Biochemist: Which surface of the target does this binder cover?

Structural biologist: A helical face of the CRISPR-associated endoribonuclease Cas2 from Actinomycetes, with basic side chains at one end and hydrophobic residues and histidines beside them. All structures and binding outcomes here are model predictions, not measurements.

Biochemist: The target sequence is: MELLITYDVDTTTPEGERRLRRVAKICEGIGHRVQKSVFEVVCTPPQRLHLEAHLQATIDPTLDSVRIYHLDRGTFHTAKHLGAAIDAAHHDPLII

The starting 84-residue minibinder is: GEEIRRLLRRYRELNARLMAKAKARGDTDMIEDAEWYTKQGDVSEKILAAVEAKGDGDDSDEYRSALALWLSLMIRDLEEELAQ

The predicted pose of the binder on its target:
Amino acid sequence: MELLITYDVDTTTPEGERRLRRVAKICEGIGHRVQKSVFEVVCTPPQRLHLEAHLQATIDPTLDSVRIYHLDRGTFHTAKHLGAAIDAAHHDPLII
Amino acid sequence: GEEIRRLLRRYRELNARLMAKAKARGDTDMIEDAEWYTKQGDVSEKILAAVEAKGDGDDSDEYRSALALWLSLMIRDLEEELAQ
């Protein structure tokens, strides 16, 4: 399955900055960063369960949010990237 | 199975070493890191318990493989933290 993960972590405190690094670490273990707080993940349903459980245990539900979109297979290959890329040095963006 | 219990045991041992190192240094950031790894281990144990409660279903091997992968990645992260 293809997942788009976006998150918004409250970094107004040192604890929040730590949570942000941990959210990113979890996502980097299974996915590809395409924006500062946006990951593309190709995984199995069991891997998604594990990912969600670890994210749930890391965020502060009163301060932070994570959105996970289940996309149709092949959606990532249709993505168009305009402008500078974060962590995309080994892939060229798709351009119309 | 036996591989997952071995990985979880190694994970818990490395995390205990990280906590001991963090406390010996009085490093509150490292203590918080070690506590985060404790929480992640607890998540992994809950997943293992749920998989074992379902028994040998169609996808039990896939759930076990996903758990083994996550434990292996977290072990690597812990080894890197301890090497600093």

In the first trial, is L67S worth synthesizing for tighter binding?

Structural biologist: Likely yes; predicted binding improves. Leu67, on binder helix 3, rests against target His50, whereas serine hydrogen-bonds to it. Binder Ser44 also gains a hydrogen bond to target His54. Polar partners may suit these histidines. This becomes the working design.

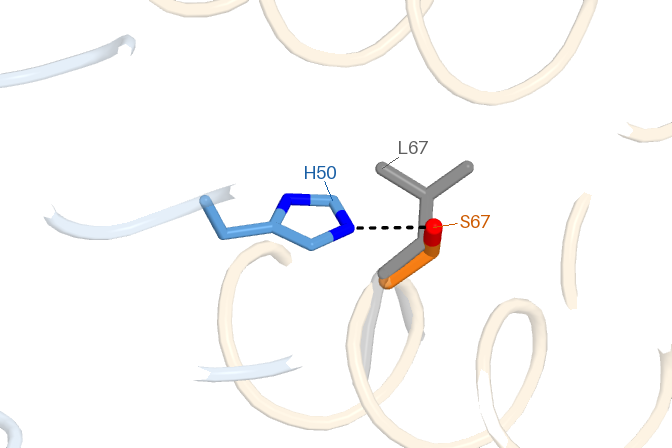
L67S beside target His50, with the old side chain gray, the new one orange and the target blue. Here and below, any dashes link polar atoms that lie close in one sampled model; some don't hold up in repeat predictions, and the text doesn't count them.

Biochemist: What happens with V43K and S44T, on helix 2?

Structural biologist: Predicted binding decreases, so neither stays. Val43 touches target Ala53 and His54; lysine trades His54 for Ala57. Thr44 keeps the His54 hydrogen bond and adds contact with target His50. A charge may fit the valine's site poorly, but either change could be responsible.

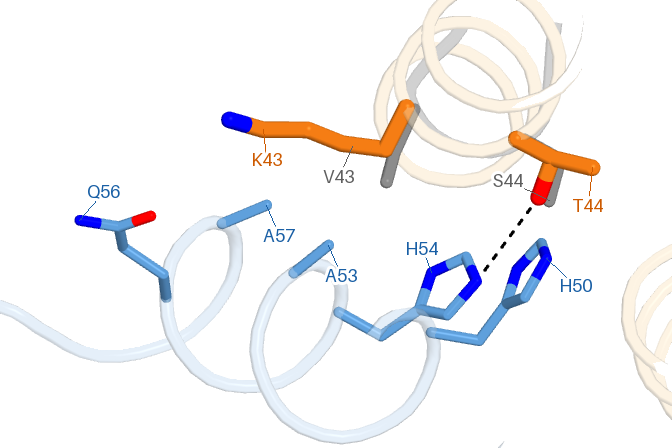
V43K and S44T near target His50, Ala53, His54 and Ala57.

Biochemist: If E32S, W36Q, E62H and E81K were the only differences from the working design, would binding hold?

Structural biologist: No, it is predicted to fall sharply. Ser32 and Lys81 give up salt bridges to target Arg18 and Lys25, respectively. Gln36 retains the tryptophan's hydrogen bond to target Thr58 but loses its packing against Lys25 and Ile26. Position 62 stays peripheral. Lost charge pairing and lost bulk may both matter, and the set is dropped.

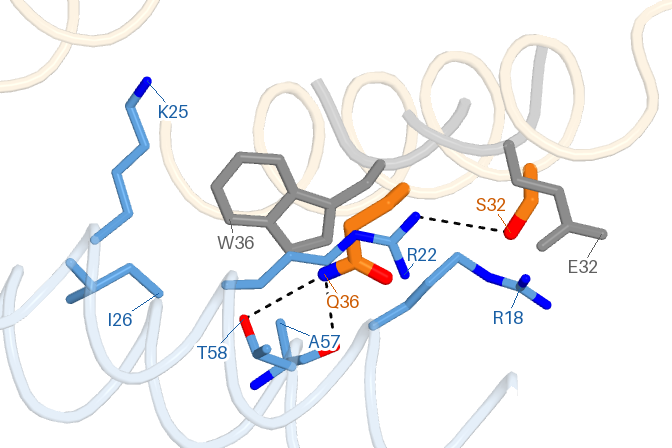
W36Q and E32S with target Arg18, Arg22, Lys25, Ile26 and Thr58.

Biochemist: Imagine L73M with M74P, on helix 3. How would affinity compare?

Structural biologist: Predicted affinity is higher, and both carry forward. Methionine lies over target Gly29 as leucine did, and neither residue at 74 holds a steady contact. Binder Gln40 gains packing against target His54, while binder Tyr63 loses target Leu49. These contacts don't readily explain the gain, especially as proline usually strains a helix.

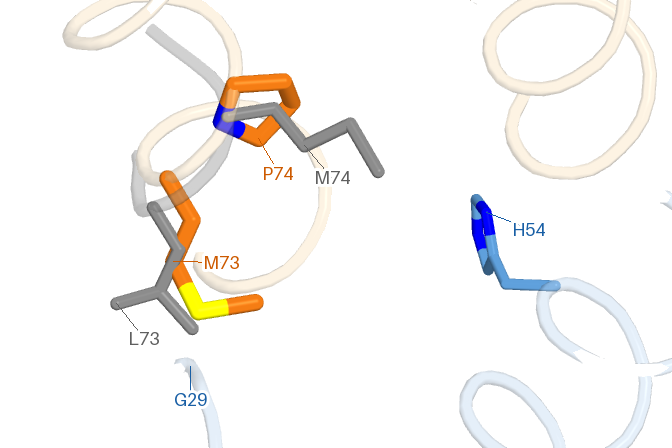
L73M and M74P near target Gly29 and His54.

Biochemist: What is the expected outcome of E32A, Q40K, E62L and M73L?

Structural biologist: Much weaker predicted binding, so they are discarded. The variant can't be placed reliably on the target, leaving its contacts unknown. Alanine cannot make Glu32's salt bridge to target Arg18, and lysine might disrupt Gln40's hydrogen bonds to target His54 and Thr58.

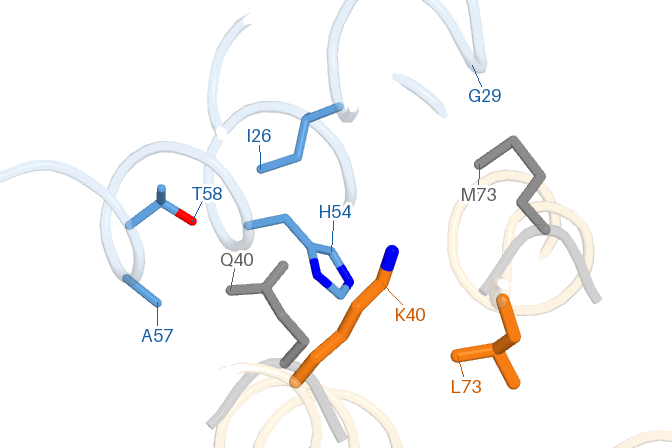
Q40K and M73L laid onto the earlier design's pose, near target Gly29, His54 and Thr58.

Biochemist: Is D33E with M73T a gain or a loss?

Structural biologist: A large predicted loss; the working design stands. Asp33 forms a salt bridge with target Arg22, which the longer glutamate only grazes. Threonine loses methionine's contact with target Gly29. Reach may matter at both sites, since keeping the charge doesn't preserve the bridge.

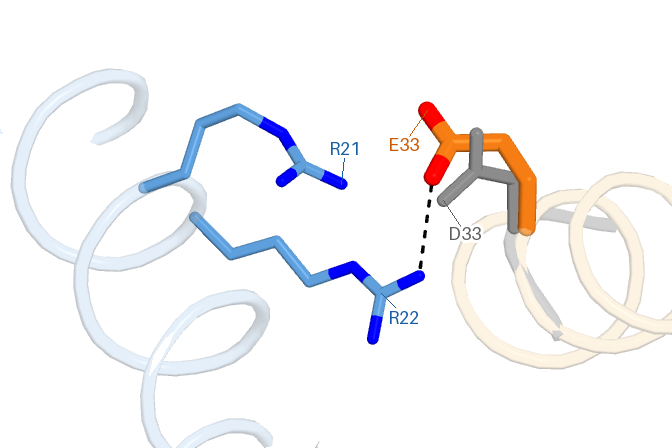
D33E near target Arg21 and Arg22.

Biochemist: Is the variant with Y63F and M73L worth making?

Structural biologist: No, its predicted binding is weaker, so neither change is kept. Phe63 still meets target Pro46, and Leu73 still covers target Gly29, so the contacts offer no explanation. The result fits a preference for methionine at 73, but the missing tyrosine hydroxyl could matter too.

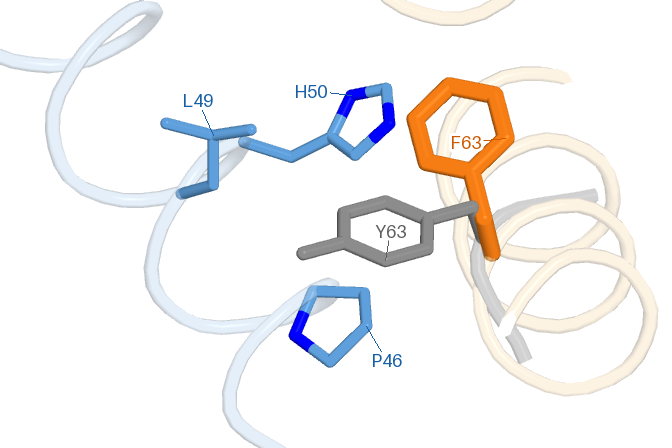
Y63F with target Pro46, Leu49 and His50.

Biochemist: What do L69T and W70F do to binding?

Structural biologist: Predicted binding stays put, and the working design is retained. Trp70 sits among target Ile26, Ile30, His50, Leu51 and His54; phenylalanine keeps all but Ile26. Thr69 only brushes target Gln47, which leucine leaned against. A smaller aromatic ring seems adequate for this largely hydrophobic pocket.

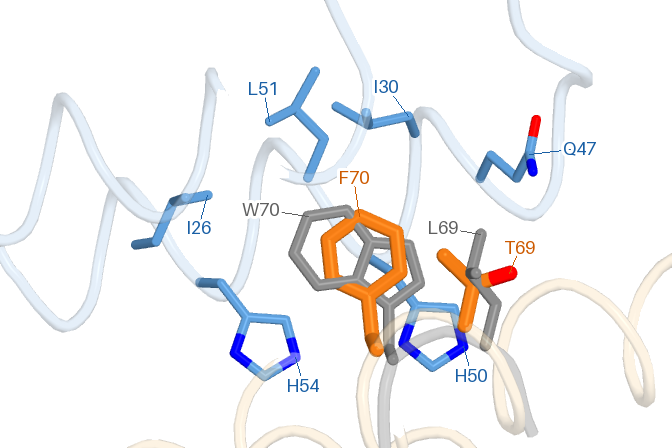
W70F and L69T with target Ile26, Ile30, Gln47, His50, Leu51 and His54.

Biochemist: Would binding remain the same with D29Y, E32I, K39Y and M73Y?

Structural biologist: No, the prediction drops steeply, and none is kept. Asp29 and Glu32 both lose their salt bridges to target Arg18. Tyr39 rests on target Ala57 in place of lysine's hydrogen bond to that backbone, and Tyr73 still covers target Gly29. Removing the arginine's acidic partners is a plausible cause, though not isolated.

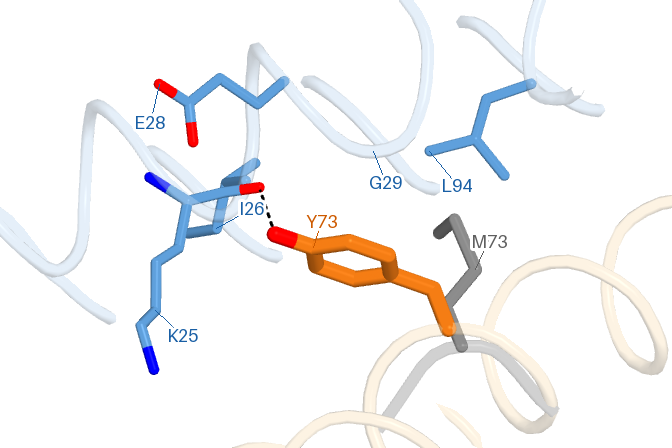
M73Y near target Lys25, Ile26, Glu28 and Gly29.

Biochemist: How would a version with Y63R and W70I compare?

Structural biologist: Its predicted affinity is far lower, so it is set aside. Arg63 maintains contact with target Pro46, but Ile70 reaches only target His50 and His54, abandoning Ile26, Ile30 and Leu51. A short, branched side chain probably leaves the pocket underfilled.

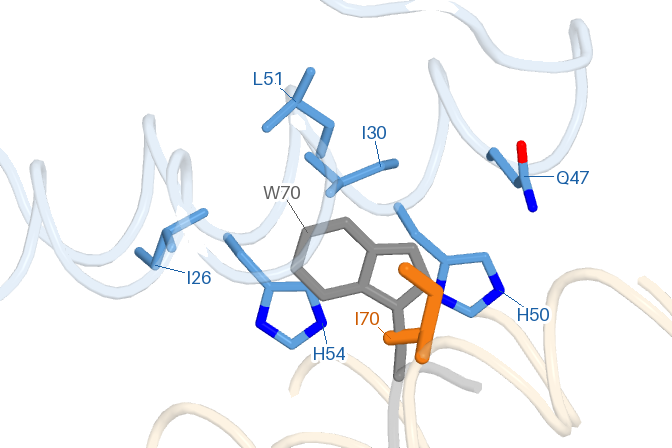
W70I with target Ile26, Ile30, His50, Leu51 and His54.

Biochemist: What should I expect from W70F alone?

Structural biologist: Predicted binding is about unchanged, so tryptophan stays. Phenylalanine gives up target Ile26, picks up Gln47 and holds the rest of the pocket. With the change isolated, the two rings look about equally suitable.

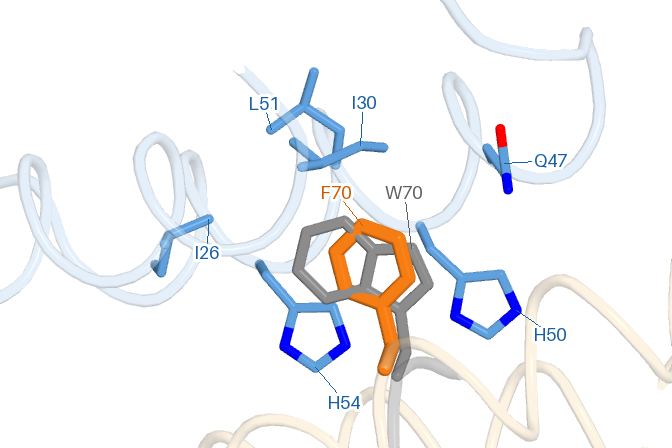
W70F with target Ile26, Ile30, Gln47, His50, Leu51 and His54.

Biochemist: Do V43W and W70H amount to a gain or a loss?

Structural biologist: A heavy predicted loss, and both are dropped. No trustworthy bound arrangement emerges. Tryptophan might crowd target Ala53 and His54 where valine fits, and histidine may be too polar for the pocket around target Ile30 and Leu51.

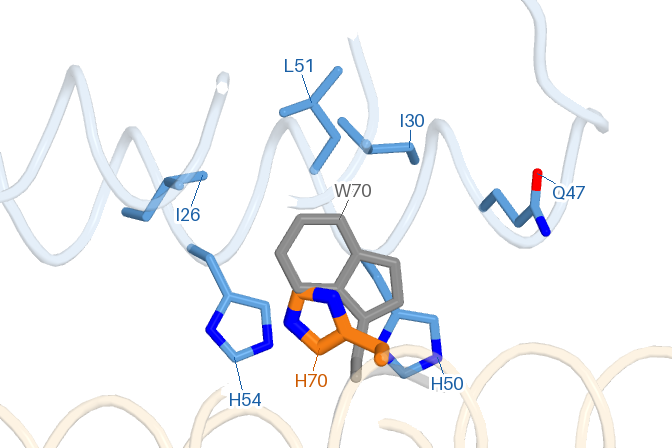
W70H laid onto the earlier design's pose, near target Ile26, Ile30, His50, Leu51 and His54.

Biochemist: Would I47A with E62W be worth synthesizing?

Structural biologist: No, predicted binding is much worse. Ile47, on helix 2, touches target Leu49 and His50; alanine reaches only His50. Binder Ser67 also loses its hydrogen bond to that histidine. Trp62 adds packing against target Thr44 and Pro46, apparently without compensating. Position 47 may need bulk.

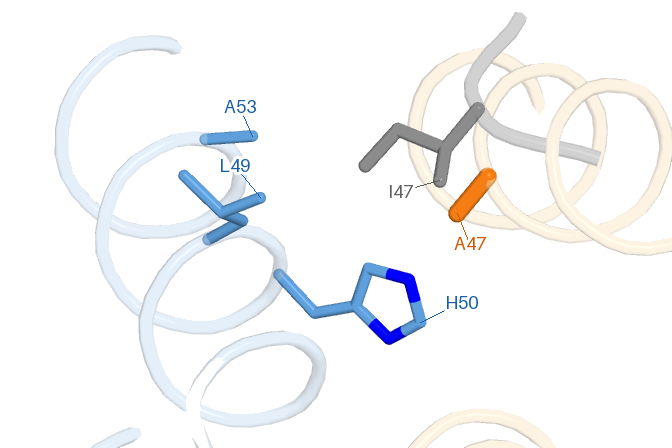
I47A with target Leu49, His50 and Ala53.

Biochemist: What happens on introducing E32D, S67E, L69F and W70F?

Structural biologist: Predicted binding decreases, so the working design holds. Asp32 bridges to target Arg22 as well as Arg18, Glu67 keeps the hydrogen bond to target His50 while pressing against it, and Phe69 contacts target Ile30 instead of Gln47. Phe70 sits as it does alone, where it is neutral. The contacts don't account for the decline.

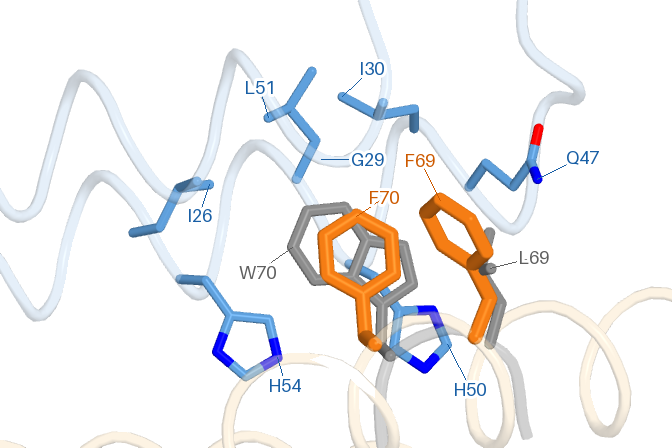
W70F and L69F with target Ile26, Ile30, Gln47, His50 and His54.

Biochemist: With I47F, D59G, W70F and D77F as the only differences, would binding stay the same?

Structural biologist: No, it is predicted to increase, and all four enter the working design. Phe47 adds target Ala53 to Leu49 and His50. Phe77 lies along target Lys25, giving up aspartate's salt bridge; lysine's hydrocarbon stem can accommodate a ring. Phe70 fills its usual pocket, and loop position 59 has no steady contact either way. Broader nonpolar contact may outweigh the lost bridge and Ser67's lost hydrogen bond to target His50, but no single change can be credited.

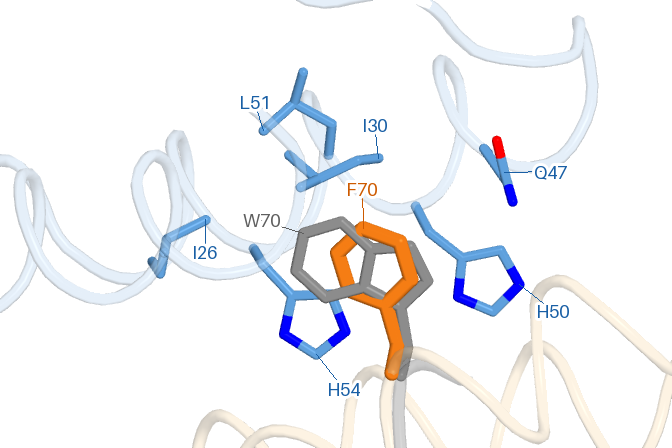
W70F with target Ile26, Ile30, Gln47, His50, Leu51 and His54.

Biochemist: How would affinity compare with L69F and P74F?

Structural biologist: It is predicted to be higher, and both are kept. Proline has no lasting target contact, whereas Phe74 meets target Ile26 and His54. Phe69 keeps leucine's contact with target Ile30 but loses Gln47, and binder Gln40 loses some contacts, including its hydrogen bond to target Thr58. Covering Ile26, which Phe70 doesn't reach, and removing a helical proline could both help.

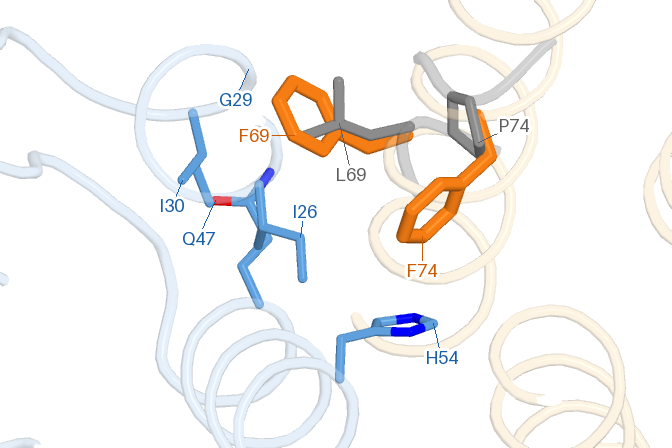
L69F and P74F with target Ile26, Gly29, Ile30, Gln47 and His54.

Biochemist: Which design is best overall?

Structural biologist: That one, with a confidently modelled interface and far better predicted binding than the start. It carries I47F, D59G, L67S, L69F, W70F, L73M, M74F and D77F.

Its sequence is: GEEIRRLLRRYRELNARLMAKAKARGDTDMIEDAEWYTKQGDVSEKFLAAVEAKGDGDGSDEYRSASAFFLSMFIRFLEEELAQ

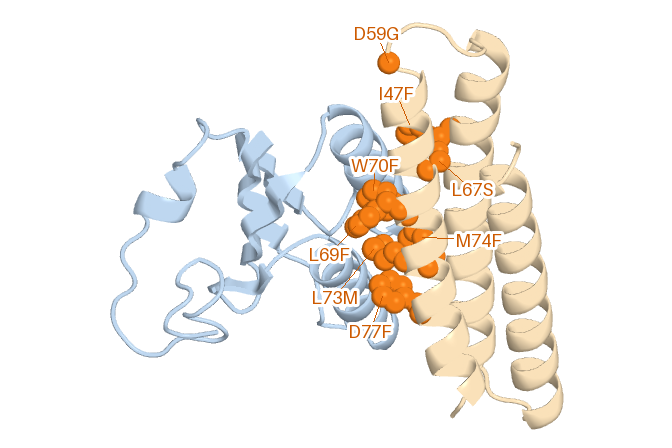
The final complex, with the target pale blue, the binder pale orange and side chains differing from the start as orange spheres.

Biochemist: So what does this target want from a binder?

Structural biologist: The predictions favor an aromatic core bordered by acids. Binder position 70 takes phenylalanine or tryptophan against target Ile30, His50, Leu51 and His54. Around it, the best design has phenylalanines at 47, 69, 74 and 77, Met73 over target Gly29, and Tyr63 on target Pro46. On binder helix 2, Trp36 covers target Arg22 and Ile26, Gln40 hydrogen-bonds to target His54, and compact Val43 sits by target Ala53. Binder Asp29 and Glu32 pair with target Arg18, Asp33 with Arg22, and Glu81 with Lys25. Small, polar Ser67 is favored over leucine, although its hydrogen bond doesn't persist.

The predictions disfavor removing those acids, shrinking 36 or 47, putting lysine or tryptophan at 43, and using isoleucine or histidine at 70. Those warnings come from combined changes, so each is an inference.